# Reading a nanobody interface on a peroxiredoxin

The target was a thioredoxin-dependent peroxiredoxin, an enzyme that reduces peroxides. Its site combined a strand-and-loop segment with neighbouring loops and the start of a helix. The binder was a 126-residue nanobody. All structures and binding effects described here were computed, not measured.

Target sequence: MANPVELVVGENAPDFEATVTDGNTIGLSEMLSSGDGVILYFYPRDNTSGCTVQACDFRDSFGRFNQSGWKVIGVSTDSAESHQKFTDKNDLPFELIVDEDASLHEAYGTWREKSMYGKTYMGTLRSTFVISPDGTLRWVRYKVSPKGHVEQLMSDLNVV

Starting nanobody: EVQLQASGGGLVQAGGSLRLSCAASGRSIDDLAMAWFRQAPGKEREFVTAIADEIDLKSYTDSVKGRFTISRDNAKNTVYLEMNSLKPEDTAVYYCATRDPSLGPKNTDLNNSDYWGQGTQVTVSS

Predicted structure:
Amino acid sequence: MANPVELVVGENAPDFEATVTDGNTIGLSEMLSSGDGVILYFYPRDNTSGCTVQACDFRDSFGRFNQSGWKVIGVSTDSAESHQKFTDKNDLPFELIVDEDASLHEAYGTWREKSMYGKTYMGTLRSTFVISPDGTLRWVRYKVSPKGHVEQLMSDLNVV
Amino acid sequence: EVQLQASGGGLVQAGGSLRLSCAASGRSIDDLAMAWFRQAPGKEREFVTAIADEIDLKSYTDSVKGRFTISRDNAKNTVYLEMNSLKPEDTAVYYCATRDPSLGPKNTDLNNSDYWGQGTQVTVSS
């Protein structure tokens, strides 16, 4: 009877307050109050090759996203200490949310059962959500691949 | 859709070493579990080893532990199998395969792969 959370374009994005790398708290409504939108991307784990490619692609286009009115925020279940190392190693200019209990993942429907060759585990389904300044979802993709993702997103959002 | 090309097989003396490669195309392997299977003449295909990057997981069947090492180079979209201390019973066609872990189990069979490559023959002489 239970339906898994799967968000769709046009719905209100789930609101949240969350801890970021330096221990400060950020909120979705607060971020949107500036008139900018938010790109919220979920990735499985700091310092893996795919997650590094994705983060560095966002980093390399960060200025262009900002000029087009988009904040960039990453989310994983890693600790603040892990996020700090990941940020420092790759010179990431955007915030990373510490979602160790996966509650933000669950709100966005990105905490999924995964399996390989006789093993099952819970993990992050790599996903990206674009939230307009009015709090509605403009763009949603569950299960994205790291390579080419940022380029496709920029094209879909007409970011120059 | 992933296309997989296994290579590096050949004839080797017992105790020798061999390195297999599996080049992937059509899709990045960054989020995929990659695996090696083998099939000896007259036997069913069996699981050898798998690697998943996102959870730092390497898994090996007991008969190859300590002798075989799986690795991946995501920049080259390629998976490797280093085979050391080879034995005649390692003789088989070796297949690389991939699974998207996010799809959940399709069944309980270890042959639960989404895509398979063509095999490469490894022959270990006594």

Numbering runs sequentially along each chain, without an antibody scheme. Each round made substitutions in the template, meaning the best nanobody so far, and was judged against it.

## Round 1

When S102→D/P105→D was introduced into the starting template, predicted binding declined. Both CDR3 positions had only grazed the target. D102 found no stable partner, while D105 lay loosely beside target E113, K114 and S115. The nanobody shifted, losing the salt bridge from its D100 to target K143 and the hydrogen bond from its R99 to target S115. The added charges apparently did not repay those losses.

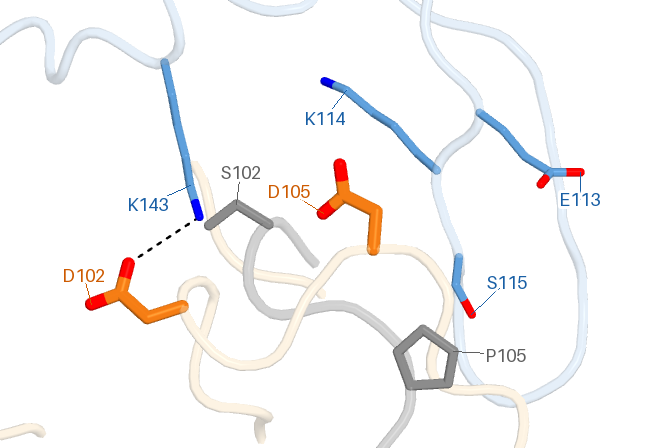
S102→D/P105→D near target E113, K114, S115 and K143, with the old binder laid onto the new pose; old side chains are gray, new ones orange and target residues blue. Each close-up shows one of several predicted models, with close polar atoms joined by dashes; some don't hold up in repeat predictions, and the text doesn't count them.

## Round 2

My read on S28→G/D53→S/D100→Y/S102→Q was a probable loss in predicted affinity. Positions 28 (CDR1) and 53 (CDR2) made little contact before or after. In CDR3, tyrosine at 100 gave up the salt bridge to target K143 and gained nothing lasting. Q102 paired its backbone with target S115, but binder R99 and P101 lost their hydrogen bonds there. The missing charge pair was one plausible cause.

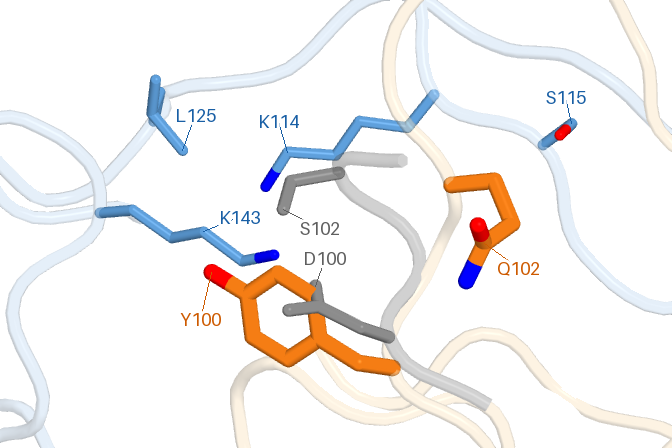
S102→Q/D100→Y with target K114, S115, L125 and K143.

## Round 3

With D30→E/A97→S, the modelled complex stayed about as strong as before. The longer acid in CDR1 hydrogen-bonded to target S49 and the backbone of G50, and S97 in CDR3 hydrogen-bonded to target Y117. However, binder A33 and I55 lost their packing on target M116 and Y121, respectively. Polar gains may have been offset by nonpolar losses, and the template was kept.

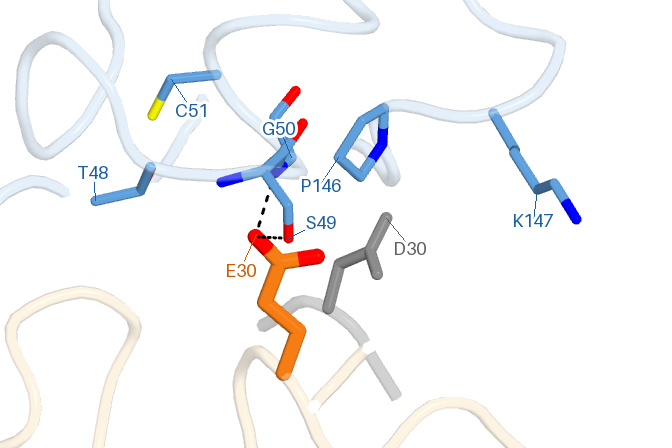
D30→E with target T48, S49, G50, C51, P146 and K147.

## Round 4

Next came R27→Y/S28→V/D31→Q/L57→Y, which was predicted to bind about as tightly as the template. In CDR1, positions 27 and 28 remained peripheral, while Q31 exchanged a salt bridge with target R126 for packing on P146. In CDR2, Y57 kept contact with target M116 but leaned on Y121 instead of K119. These looked like even trades, and none was retained.

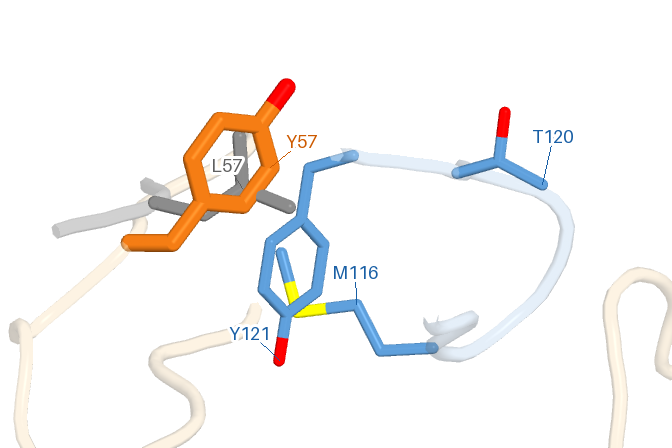
L57→Y with target M116, T120 and Y121, the old binder laid onto the new pose.

## Round 5

When I55→D/R99→S was introduced, predicted binding held steady, so the template stood. Aspartate at 55 in CDR2 gave up packing on target Y121 and only brushed R45. Serine at 99 in CDR3 lost the hydrogen bond to target S115 but preserved both packing and a backbone hydrogen bond with Y117. The long arginine side chain therefore seemed dispensable here.

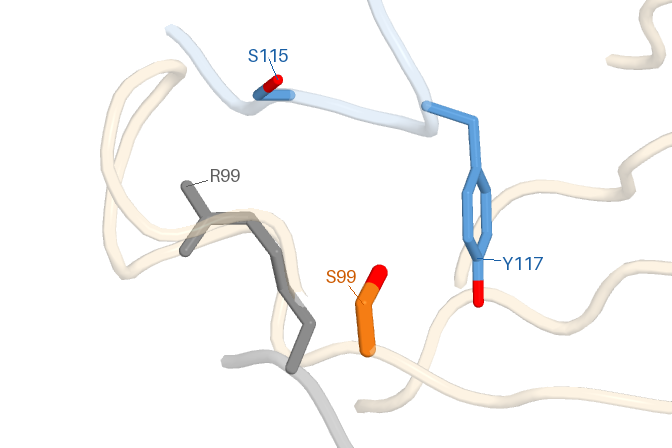
R99→S with target S115 and Y117.

## Round 6

I read D56→E/L57→Q/D100→F/L110→D as a likely loss in computed affinity. The variant had no reliable pose, so only the old contacts offered clues. Binder D56 had lain near target R45, L57 against M116 and K119, D100 opposite K143, and L110 against Y117. Making two packing leucines polar while removing a charge partner could have hurt in several ways.

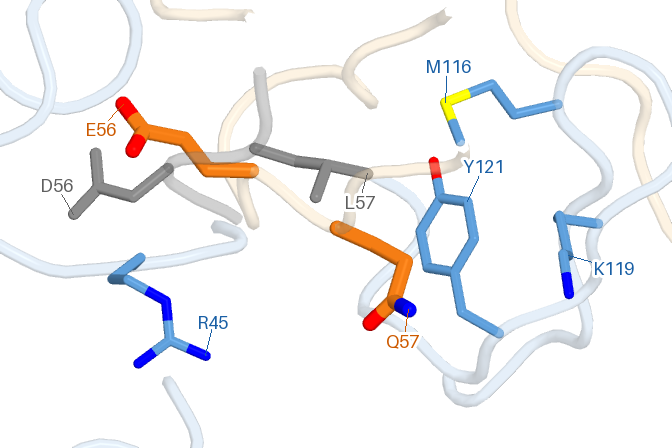
L57→Q/D56→E with target R45, M116, K119 and Y121.

## Round 7

Owing to A97→W/G104→Q, the predicted complex weakened greatly, and no trustworthy pose emerged. These small CDR3 residues had lightly touched target Y117 and S115, respectively. Binder A35, F37, F47, A50 and L110 already surrounded that tyrosine, so a tryptophan may have crowded its pocket, although the glutamine could also have contributed.

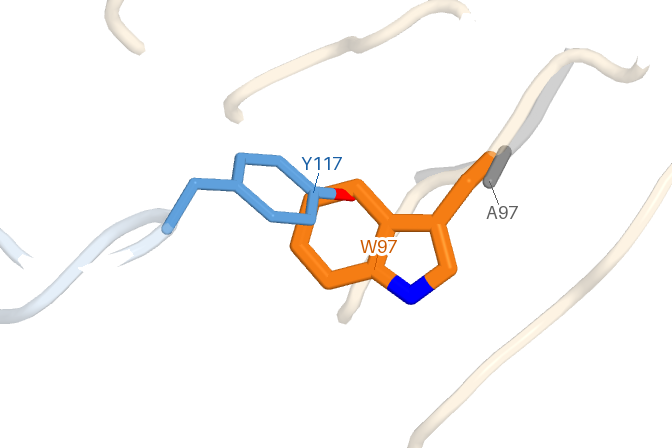
A97→W with target Y117, the variant laid onto the earlier design's pose.

## Round 8

The pair under evaluation was D31→Q/G104→L, and its expected affinity roughly matched the template's. Q31 again left target R126 for P146, while L104 packed along target E113, K114 and S115. Binder E54 switched its salt bridge from target K114 to R126, perhaps compensating for the missing aspartate. Neither substitution was carried forward.

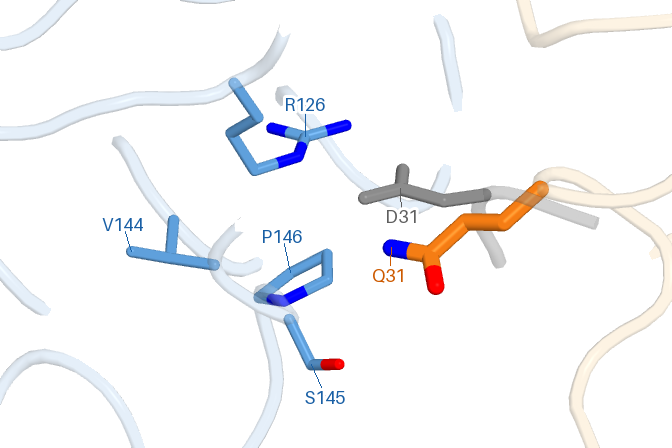
D31→Q with target R126, V144, S145 and P146.

## Round 9

When E54→D/P101→V/S102→D/G104→T was introduced, modelled binding changed little, and the template remained. The shorter acid at 54 in CDR2 no longer bridged to target K114. V101 preserved proline's packing on that lysine and its backbone bond to target S115, an interaction that needs no particular side chain. D102 made only glancing contacts, and T104 no steady ones.

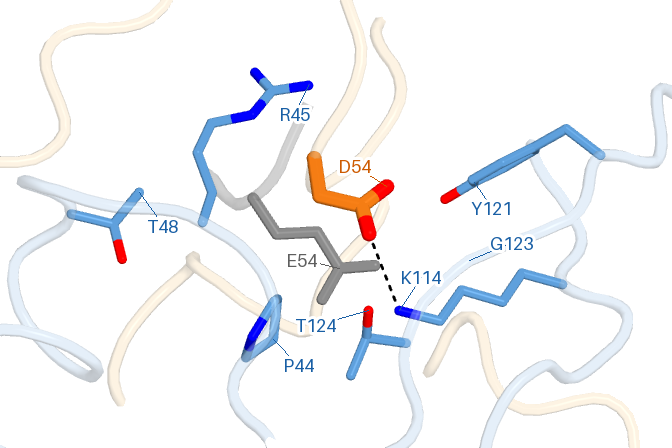
E54→D with target P44, R45, T48, K114, Y121, G123 and T124.

## Round 10

My reading of D31→S/T98→Y/R99→F/P105→N was a large drop in predicted affinity. No dependable pose was found. Binder D31 had paired with target R126, T98 and R99 had bordered Y117, and P105 had skimmed S115. Since earlier variants tolerated losing D31 or R99, two new aromatic rings beside target Y117 were a reasonable, unproven suspect.

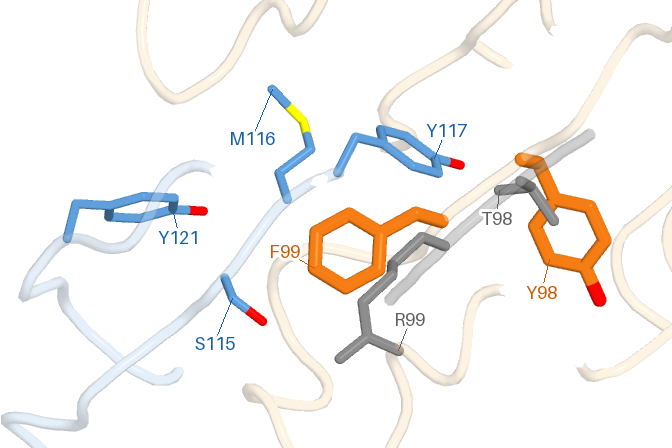
R99→F/T98→Y with target S115, M116, Y117 and Y121.

## Round 11

Owing to A52→L/L110→I, the modelled complex strengthened greatly, and this variant became the template. In CDR2, alanine at 52 had reached only target M116, whereas leucine spanned M116 and Y121. I110 in CDR3 packed on target Y117, as leucine had. Nearby, binder D53 gained a backbone hydrogen bond to target R45, E54 packed on Y121, and I55 on K119. Filling a hydrophobic gap plausibly settled CDR2 against the target, though neither substitution was tested alone.

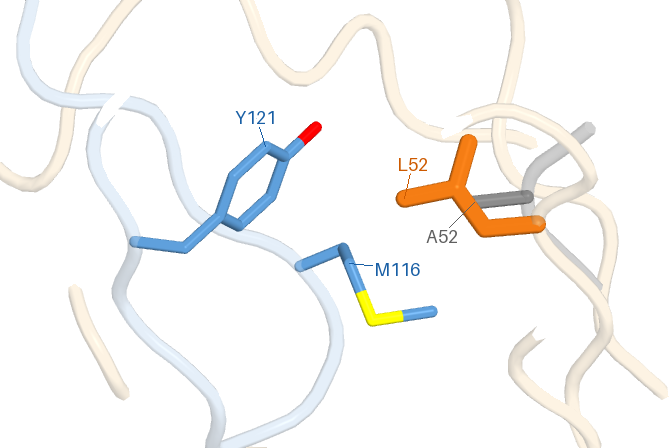
A52→L with target M116 and Y121.

## Round 12

The test of D56→G/G104→T gave a far looser predicted binder than the new template. In that template, binder D56 formed a salt bridge with target R45, and G104 a backbone hydrogen bond with S115. Both vanished, the pose moved, and binder D31 parted from target R126. Threonine at 104 had been tolerated in round 9, so the cost may have come from losing D56 or from the new template's different fit.

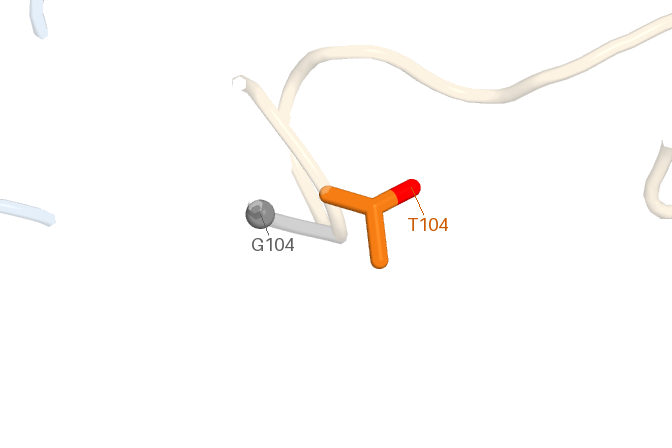
G104→T, with the old binder laid onto the new pose and no target residue close enough to be drawn.

## Round 13

When I55→V/G104→Y was introduced, predicted binding fell sharply. The shorter valine still packed on target Y121 but no longer on K119. Y104 lost the backbone bond to target S115 and merely grazed M116. The nanobody shifted again, and its E54 lost a hydrogen bond to target Y121. Together with round 12, this suggested that glycine suited position 104 in this template.

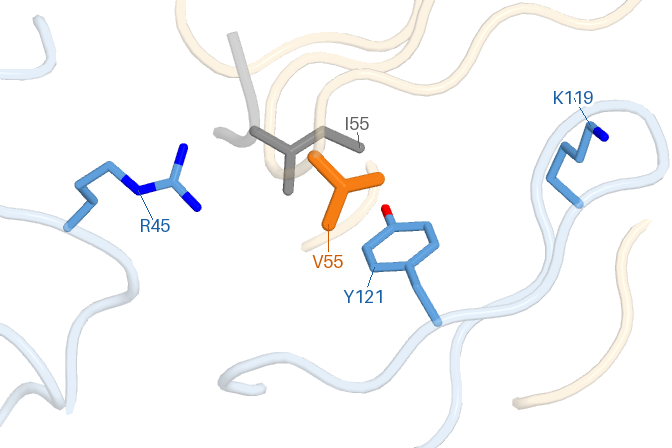
I55→V with target R45, K119 and Y121.

## Round 14

I read A33→V/T98→S as a probable large loss in computed affinity. V33 in CDR1 packed on target M116 and Y117 just as alanine had, and S98 in CDR3 added a backbone hydrogen bond to Y117. These local contacts did not explain the result. The visible losses lay in CDR2, where D53 and D56 released target R45 and I55 released K119.

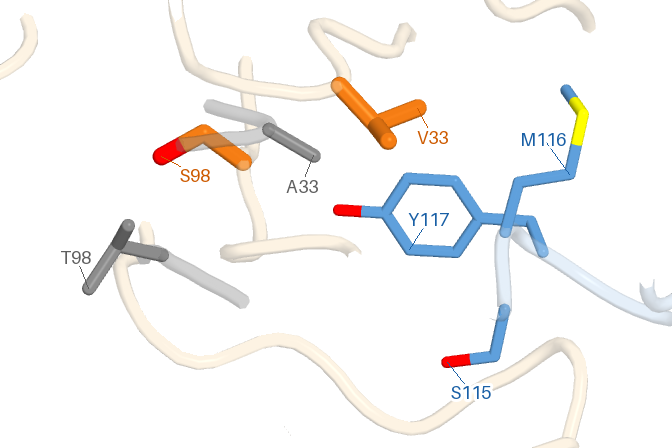
A33→V/T98→S with target S115, M116 and Y117.

## Round 15

Owing to A50→L/P105→H, the predicted complex became much weaker. L50 in CDR2 added target K119 to its contact with Y117. H105 traded proline's packing on target E113 for packing on K114 and a backbone bond to S115. Yet the whole pose shifted, breaking the salt bridge between binder D31 and target R126. The larger side chains may have won their contacts by displacing the nanobody.

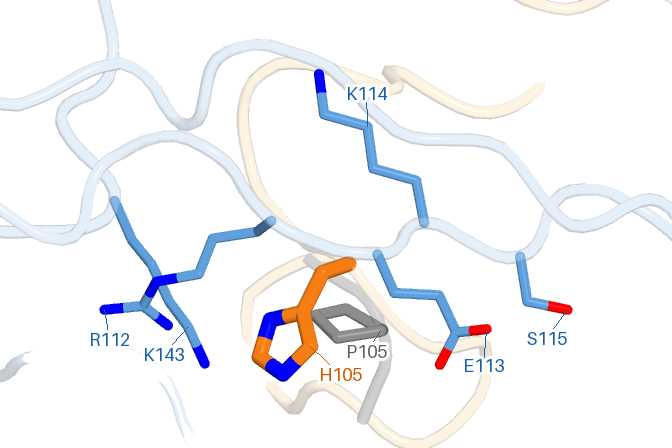
P105→H with target R112, E113, K114, S115 and K143, the old binder laid onto the new pose.

## Round 16

Under evaluation here was D30→K/A35→F/I110→N/N112→W, which was predicted to bind far more loosely than the template. No pose could be trusted. Binder D30 had hydrogen-bonded to target S49 at the start of a helix, where negative charge is generally more welcome than lysine. Binder A35 and I110 had packed on target Y117, with N112 at its edge, so both crowding and lost hydrophobic contact were possible.

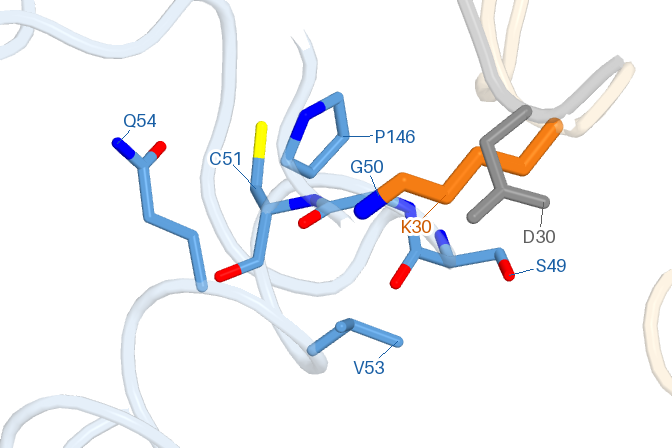
D30→K with target S49, G50, C51, V53, Q54 and P146, the variant laid onto the earlier design's pose.

## Round 17

When S102→D/D109→S/N112→Y/S113→A was introduced into CDR3, predicted binding improved, and all four substitutions entered the template. Serine at 102 had simply rested against target K143; aspartate formed salt bridges with K114 and K143 and packed on L125. S109, Y112 and A113 only skirted target Y117. Binder position 113 lost its hydrogen bond to that tyrosine, while A33 gained one through the backbone.

The new charge pairs were the likeliest benefit, though they were not isolated. D102 had formed no such bridges in rounds 1 and 9, so its value seemed to depend on its surroundings.

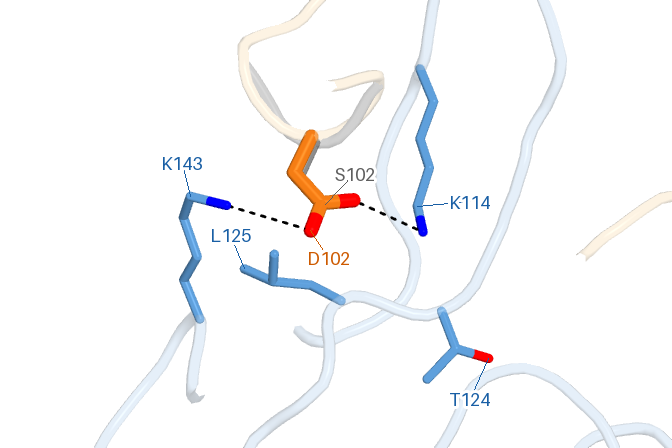
S102→D with target K114, T124, L125 and K143.

## Round 18

My read on E54→L/I55→V/D56→G/P101→I was a steep loss in predicted affinity. Binder E54 had bridged to target K114 and hydrogen-bonded to Y121; leucine could do neither and lay against R45 and T48. V55 left target K119 and Y121 for R45, G56 lost the R45 salt bridge, and I101 lost the backbone bond to target S115. The pose shifted, probably because so much of the CDR2 network went at once.

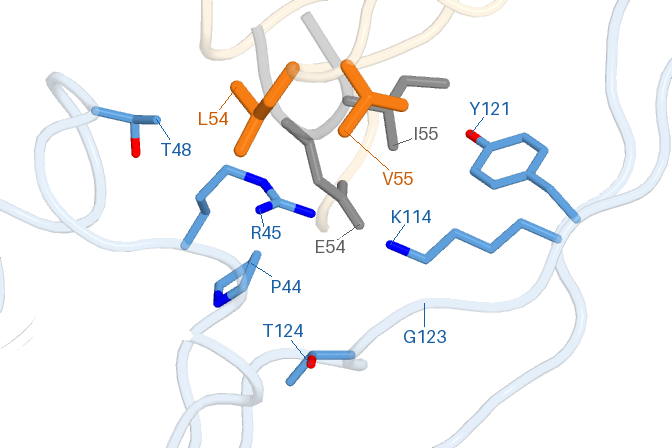
E54→L/I55→V with target P44, R45, T48, K114, Y121, G123 and T124.

## The resulting design

The best design was that of round 17, carrying A52→L/S102→D/D109→S/L110→I/N112→Y/S113→A. It was predicted to bind far better than the starting nanobody, with a confidently modelled interface.

Final nanobody: EVQLQASGGGLVQAGGSLRLSCAASGRSIDDLAMAWFRQAPGKEREFVTAILDEIDLKSYTDSVKGRFTISRDNAKNTVYLEMNSLKPEDTAVYYCATRDPDLGPKNTSINYADYWGQGTQVTVSS

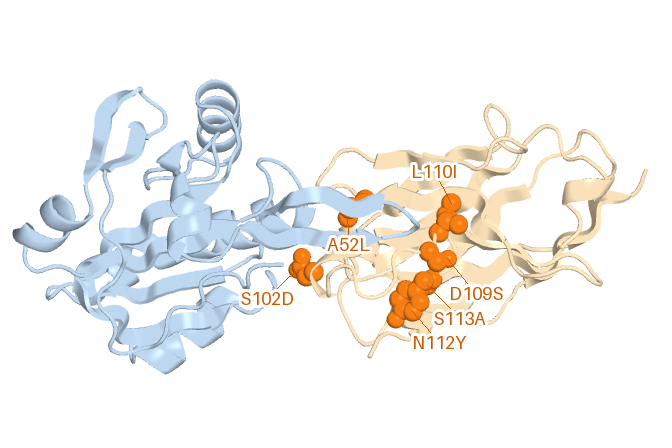
The whole final complex, with the target pale blue, the binder pale orange and side chains that differ from the start as orange spheres.

## What the target wants

The predictions favored a close-fitting pocket for target Y117, built from small binder residues at 33, 35 and 50, framework aromatics F37 and F47, and an aliphatic residue at 110. Beside it, they favored hydrophobic side chains at binder 52, 55 and 57 to cover target M116, K119 and Y121.

Around this core, the target's basic residues were best met by acids: binder E54 for K114, D56 for R45, D100 for K143, and D102 for both lysines. Binder D31 paired with target R126 but was replaceable in the starting template. Binder P101 and G104 supplied backbone bonds to target S115.

The predictions disfavored variants that added bulk within the Y117 pocket, made position 110 polar, removed D100 or, once CDR2 was well seated, stripped its acids or enlarged G104. Because substitutions always came in groups, these were inferences about individual positions. Overall, the models favored added contacts that left the existing pose intact.